# Fitting a helical minibinder to a PknH-like domain

How can a helix settle against a sheet whose small polar and hydrophobic side chains are ringed by charges? A binder must cover that surface without crowding it or burying a polar group that has no partner. The target here is a PknH-like extracellular domain-containing protein from an unclassified Aeromicrobium, and the binder has 92 residues. Every structure and outcome below is computed, and nothing has been measured.

Target sequence: MAMTAYVRRPVRPLLACLALVLMAGCGHTDTPLKFTTIADAKAFSGTRSDVKSGFDAAAASATDAVEGGGIRNGDRVRDVTCGEAYGKEFRELEIGGSFVTSGVELEDVVSRVRQAWDEQGWSVELTDPDRIMVTTETSTGVRVTGWATVQEAAGDPSLVAVSLKVGTGCLKLPKSVADNL

Starting binder: MSKAEKVEKALEKAREKLEGYKKGFDPEDEEMVEDIYADYVAFLKELGFSDEEIKKKVEEFRREFKGSKNLLDDLYEKLQADVATIIYKLER

Each mutant is compared with the parent sequence, meaning the best design so far. Target residues are always marked as such, and all others belong to the binder.

## Helix 4 and the flanking charges

What does E12->F/K89->R do, given that E12 in helix 1 forms salt bridges with target R76 and R78, and K89 in helix 4 meets target D156 and L159? The mutant scores below the parent sequence. R89 keeps the salt bridge to target D156 and hydrogen-bonds to the backbone of target A154, but F12 only grazes target R78. Losing an acid beside arginines may be the cost.

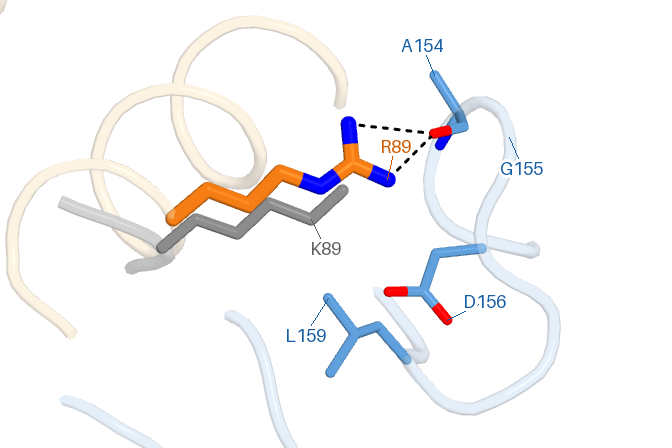
K89->R beside target A154, D156 and L159, with the old side chain gray, the new one orange and target residues blue. Throughout, dashed lines are the polar contacts of just the one model drawn; the description keeps to bonds found in a majority of the models.

L11 rests against target N73, and A84 in helix 4 against target S98, so how does L11->Q/A84->N fare? It is strongly disfavored by the calculation. No reliable complex emerges, so new contacts cannot be read. Both swaps put amides at nonpolar contact points, where shedding water could be costly.

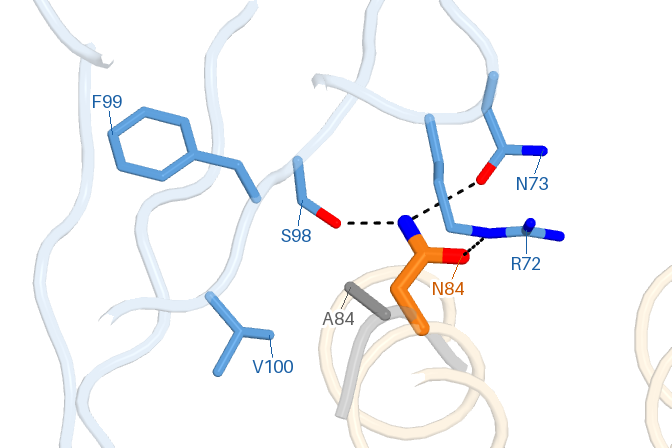
A84->N near target R72, N73, S98 and V100.

What about K78->H/Q80->S/A81->G/T85->V, all in helix 4, where K78 and A81 touch target Q151, Q80 hydrogen-bonds to target S98, and T85 meets target A153? This mutant scores above the parent sequence and replaces it. H78 lies against target Q151 with a backbone hydrogen bond, S80 keeps the bond to target S98, G81 skims the sheet, and V85 covers target A153. Smaller side chains may let the helix sit closer, while valine suits a nonpolar neighbor, but no swap is isolated.

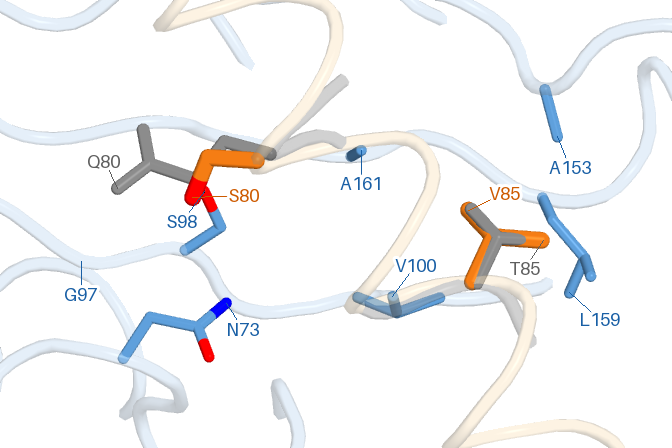
Q80->S and T85->V near target S98, V100 and A153.

How does E12->Y/R15->E compare, when E12 pairs with target R78 and R15 presses against that same arginine despite its like charge? The calculation disfavors it. The binder repositions, with E15 bridging to target R78 and Y12 hydrogen-bonding to target N73. The new ion pair apparently fails to repay what the old residues supplied.

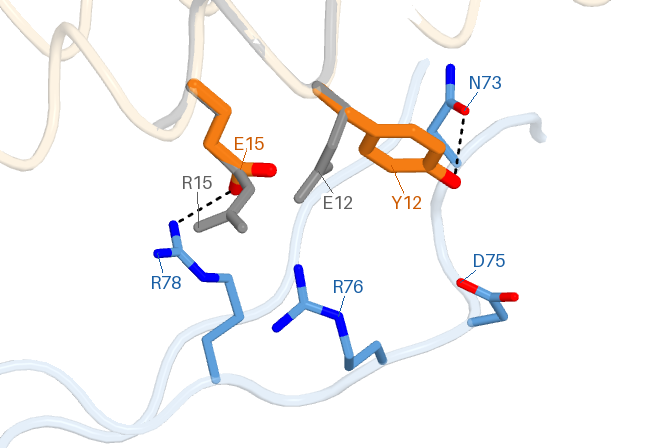
R15->E and E12->Y near target N73, R76 and R78, with the old binder laid onto the new pose.

Loop residue F49 has no lasting target contact, and G81 skims target S98, Q151, A161 and S163, so what follows from F49->I/G81->S? The mutant scores far below the parent sequence. I49 stays off the target, S81 also brushes target V162, and the binder moves, losing the backbone hydrogen bond between E77 and target S163. Serine may hold the helix off the sheet, though I49 could affect the binder's own fold.

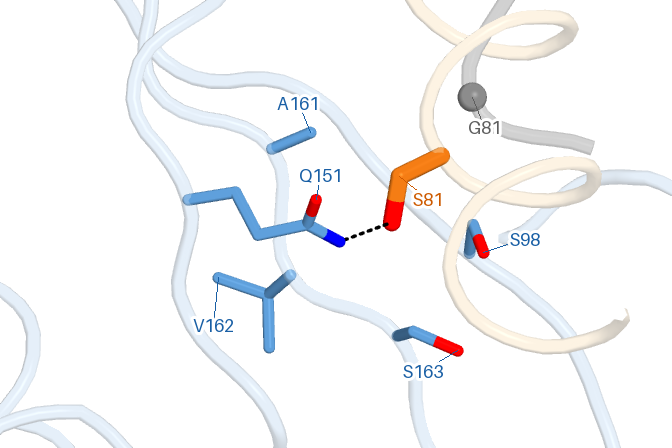
G81->S facing target S98, Q151, A161 and S163.

## The loops and the middle of the sheet

How does K23->F/S80->V fare, with loop residue K23 brushing target T81 and E84, and S80 hydrogen-bonded to target S98? It scores about level with the parent sequence, which stays. In an altered pose, F23 meets target A85 and V80 meets target S163. Nonpolar contact may offset the lost hydrogen bond.

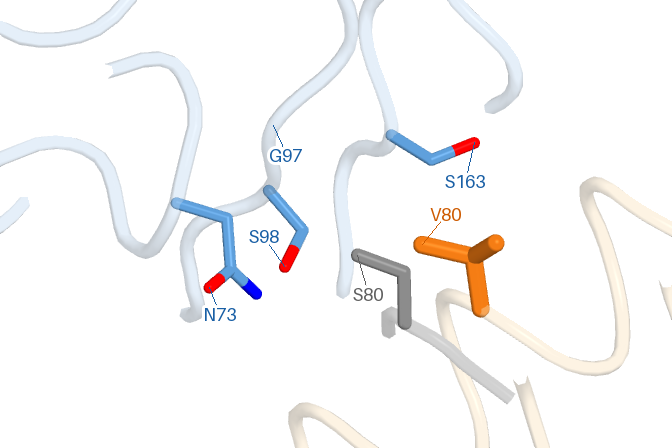
S80->V near target N73, S98 and S163.

What happens with E12->A/K89->Y, where E12 pairs with target R78 and K89 lies along target L159? The calculation heavily disfavors it. Y89 keeps that contact and hydrogen-bonds to target D156, but A12 loses touch, and E19 takes over target R78 as the binder moves. Removing E12 again coincides with a decline, although always alongside another swap.

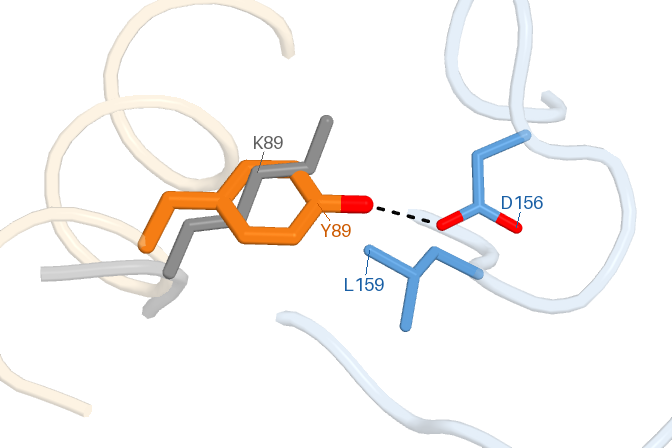
K89->Y beside target D156 and L159.

L11 touches target N73, A84 target S98, Y88 target V100 and L159, and E91 target R72, so where does L11->I/A84->D/Y88->R/E91->R land? It scores far below the parent sequence, and no dependable pose is found. Plausibly, D84 buries a charge, R88 suits the hydrophobic patch poorly, and R91 turns a salt bridge into repulsion.

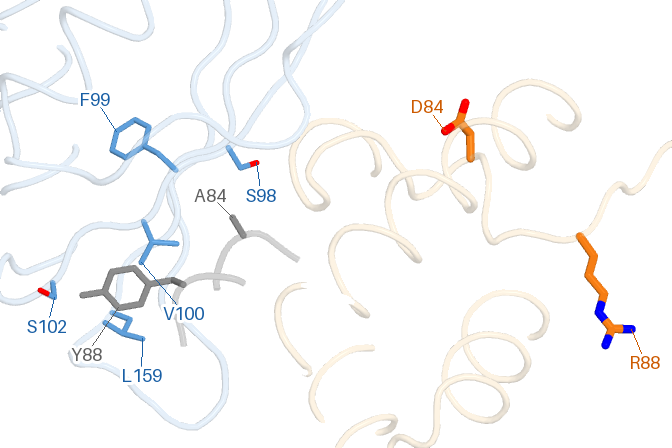
A84->D and Y88->R near target S98, V100 and L159, with the mutant laid onto the earlier design's pose.

What is the effect of S80->G/Y88->F, given the S80 hydrogen bond to target S98 and the Y88 ring over target V100 and L159? This pair is sharply disfavored by the calculation. F88 covers the same patch, while G80 hardly reaches target S98 and S163. Unlike valine, glycine offers no packing in exchange for the bond and may loosen the helix, though the missing tyrosine hydroxyl could also matter.

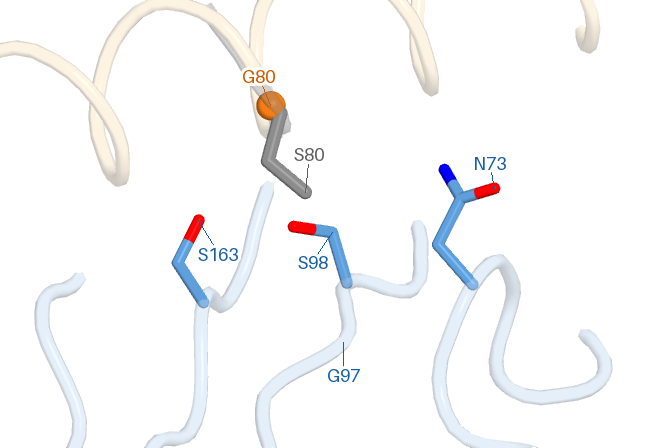
S80->G near target N73, S98 and S163.

D73 in helix 4 pairs with target K165 and A84 sits against target S98, so how does D73->S/A84->M do? The mutant falls far below the parent sequence. S73 gives up the salt bridge, and M84 reaches target R72 as well as S98. Lost charge pairing, crowding at position 84, or both could be responsible.

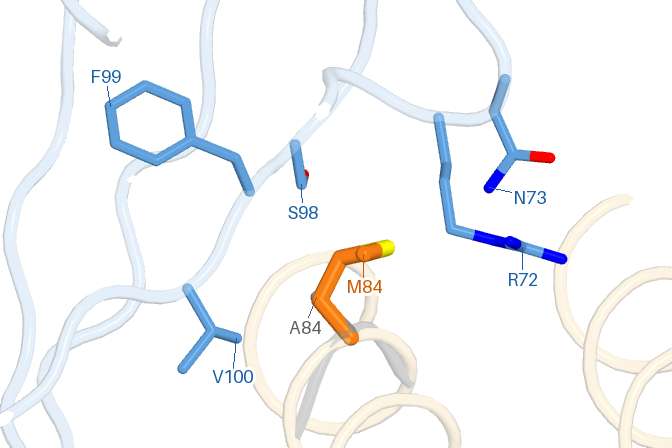
A84->M near target R72, N73 and S98, with the old binder laid onto the new pose.

## The binder's ends and the contacts around target N73

What comes of A4->K/R92->Q, when neither old residue keeps a contact with the target? The calculation favors this mutant, which becomes the parent sequence. The binder resettles, with G81 making a backbone hydrogen bond to target S163 and V83 meeting target N73. Those gains may help, but the swaps' own contacts explain little: Q92 has none, and K4 sits near the like charge of target R72.

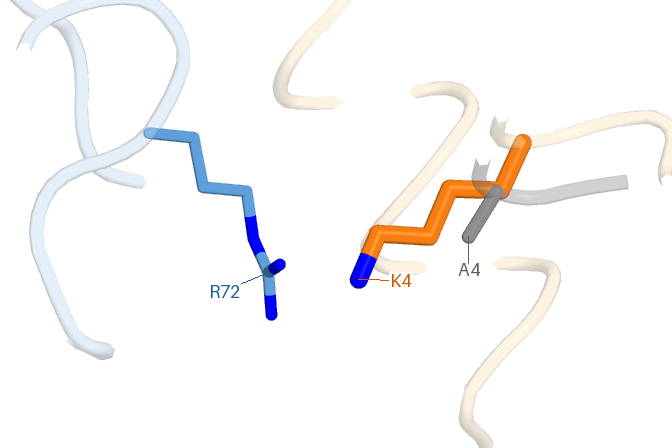
A4->K near target R72.

How does R15->L/H78->Y/S80->V/I87->L fare, where R15 touches target R78, H78 target Q151 and I87 target R72, and S80 now hydrogen-bonds to target N73 and S98? It scores far below the parent sequence. The complex cannot be placed with confidence. V80 was tolerated earlier, so the cause may be the other swaps or serine's added bonding in this pose.

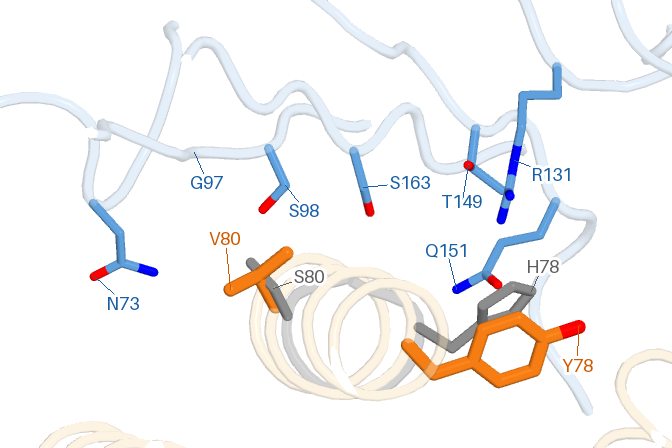
S80->V and H78->Y near target N73, S98, Q151 and S163.

What about L11->M/K22->S/F49->R/E77->D, with L11 against target N73, K22 near target K165, F49 brushing target A154, and E77 bonded to target T149 and S163? The calculation strongly disfavors it. In a changed pose, M11 only grazes target N73, S22 loses contact, and R49 still brushes target A154. D77 pairs with target K165 but loses target T149, perhaps because aspartate is too short.

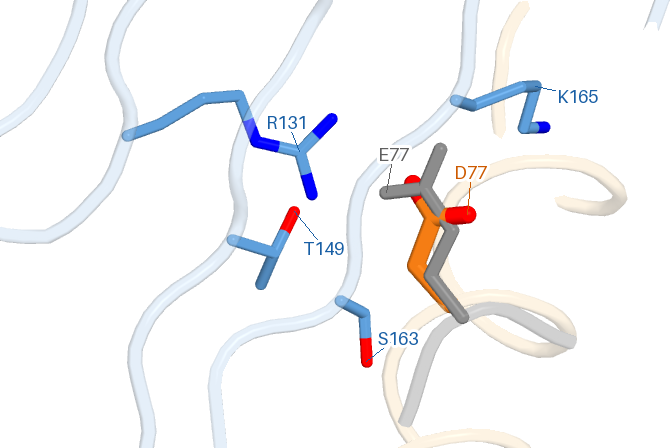
E77->D among target R131, T149, S163 and K165.

K23 lies against target E84, and K57 in helix 3 grazes target A154, so what does K23->S/K57->E bring? The mutant scores far below the parent sequence. S23 meets target G83, and E57 still grazes target A154. The binder moves, costing S80 a hydrogen bond to target N73 and V83 its contact there, which suggests that peripheral swaps can unsettle the center.

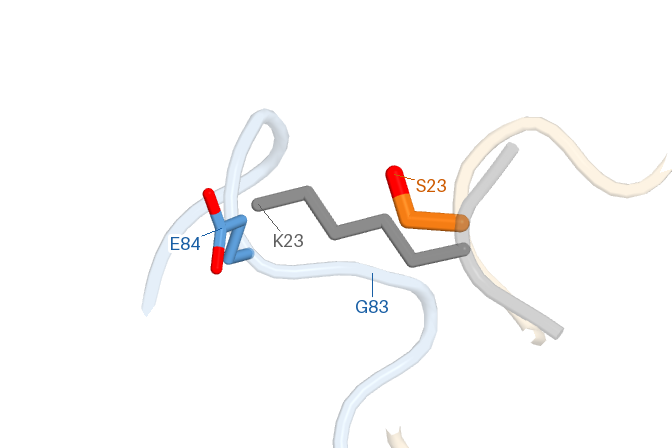
K23->S near target G83 and E84, with the old binder laid onto the new pose.

How does K4->Y/V83->H compare, given K4 near target R72 and V83 against target N73? It is heavily disfavored by the calculation. Y4 makes no lasting contact, and H83 hydrogen-bonds to target N73. The binder is displaced, however, parting L11 from target N73 and breaking the E12 salt bridge to target R78, which probably outweighs the new bond.

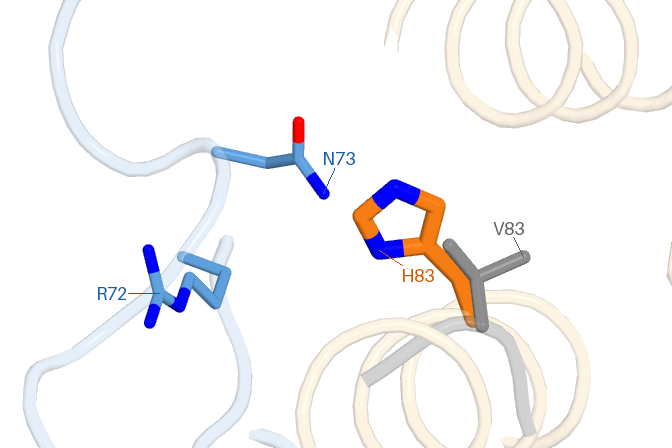
V83->H beside target R72 and N73.

## Helix 3 and the two ends of helix 4

What results from F49->R/F65->Y/Y76->F/I87->L, where the first three only brush target A154, R131 and N73 respectively, and I87 meets target R72? The mutant is neither favored nor disfavored, so the parent sequence stays. The pose adjusts, Y65 and F76 lose their faint contacts, and R49 and L87 keep theirs. R49 and L87 are thus unlikely to explain the earlier declines alone.

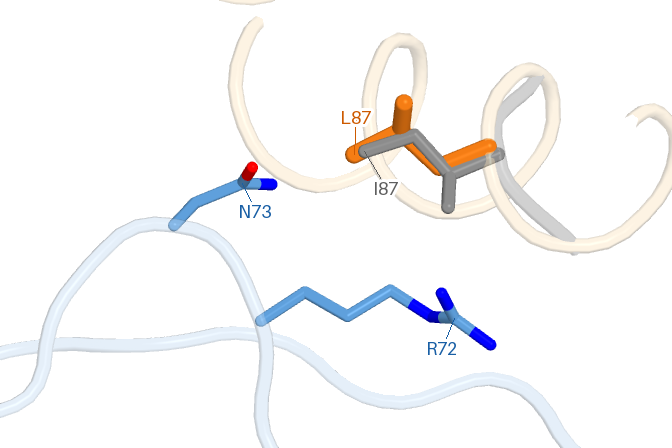
I87->L beside target R72 and N73.

F49 brushes target A154, E53 has no steady partner, V85 covers target A153 and I87 meets target R72, so how does F49->K/E53->I/V85->L/I87->P fare? It scores far below the parent sequence, with no trustworthy pose. Proline lacks the backbone NH that a helix needs, making P87 a likely but unisolated cause.

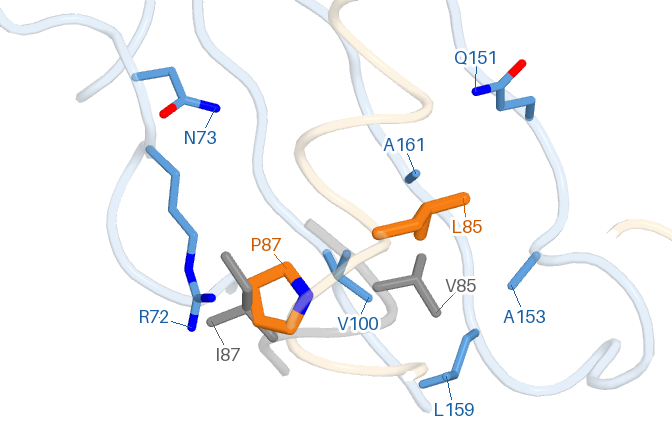
V85->L and I87->P near target R72, V100, A153 and L159.

What does N70->D/D74->L do, when loop residue N70 has no lasting contact and D74 forms a salt bridge with target R131? The calculation favors it, and it becomes the parent sequence. D70 takes over the salt bridge while L74 lies against the same arginine. This arrangement seems to satisfy both the charged tip and the hydrocarbon stem of target R131.

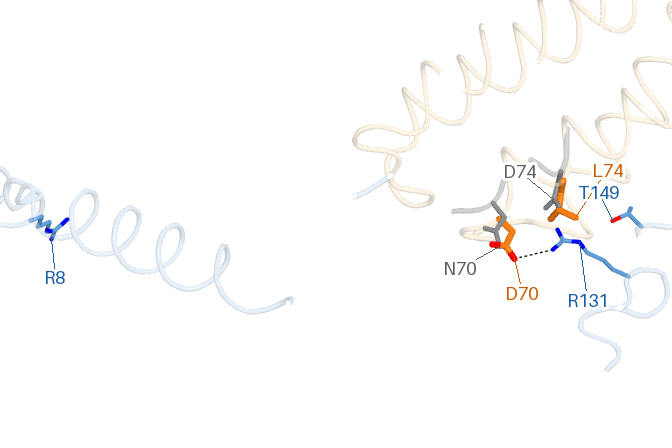
N70->D and D74->L near target R131 and T149.

## What the predictions favor

The best design carries K78->H/Q80->S/A81->G/T85->V, A4->K/R92->Q and N70->D/D74->L. It scores far above the starting binder, with a confidently predicted interface.

Final binder: MSKKEKVEKALEKAREKLEGYKKGFDPEDEEMVEDIYADYVAFLKELGFSDEEIKKKVEEFRREFKGSKDLLDLLYEHLSGDVAVIIYKLEQ

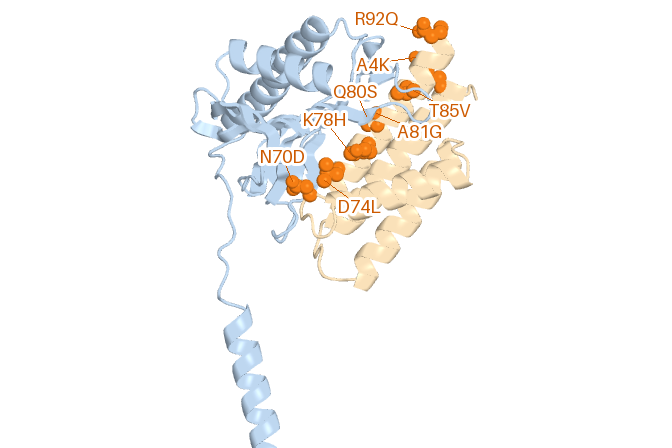
The whole final complex, with the target pale blue, the binder pale orange and side chains that differ from the start as orange spheres.

Helix 4 carries most of the modelled interface. The predictions favor small residues against the target's central sheet: G81, A84 and S80, although valine is tolerated at 80 in one setting. E77 reaches target T149, and H78 meets target Q151. Nonpolar surfaces suit L11 and V83 at target N73, V85 at target A153, and Y88 over target V100 and L159.

Around the rim, the favored pattern sets acids against target bases: E12 with target R78, D70 and E77 with target R131, D73 with target K165, and E91 with target R72. Hydrophobic L74 and I87 add contact with target R131 and R72, respectively.

The predictions argue against enlarging A84, removing E12, shortening E77, and placing glycine at 80 or proline at 87. Because swaps always come in groups, these remain inferences, and a new hydrogen bond or salt bridge does not guarantee tighter predicted binding.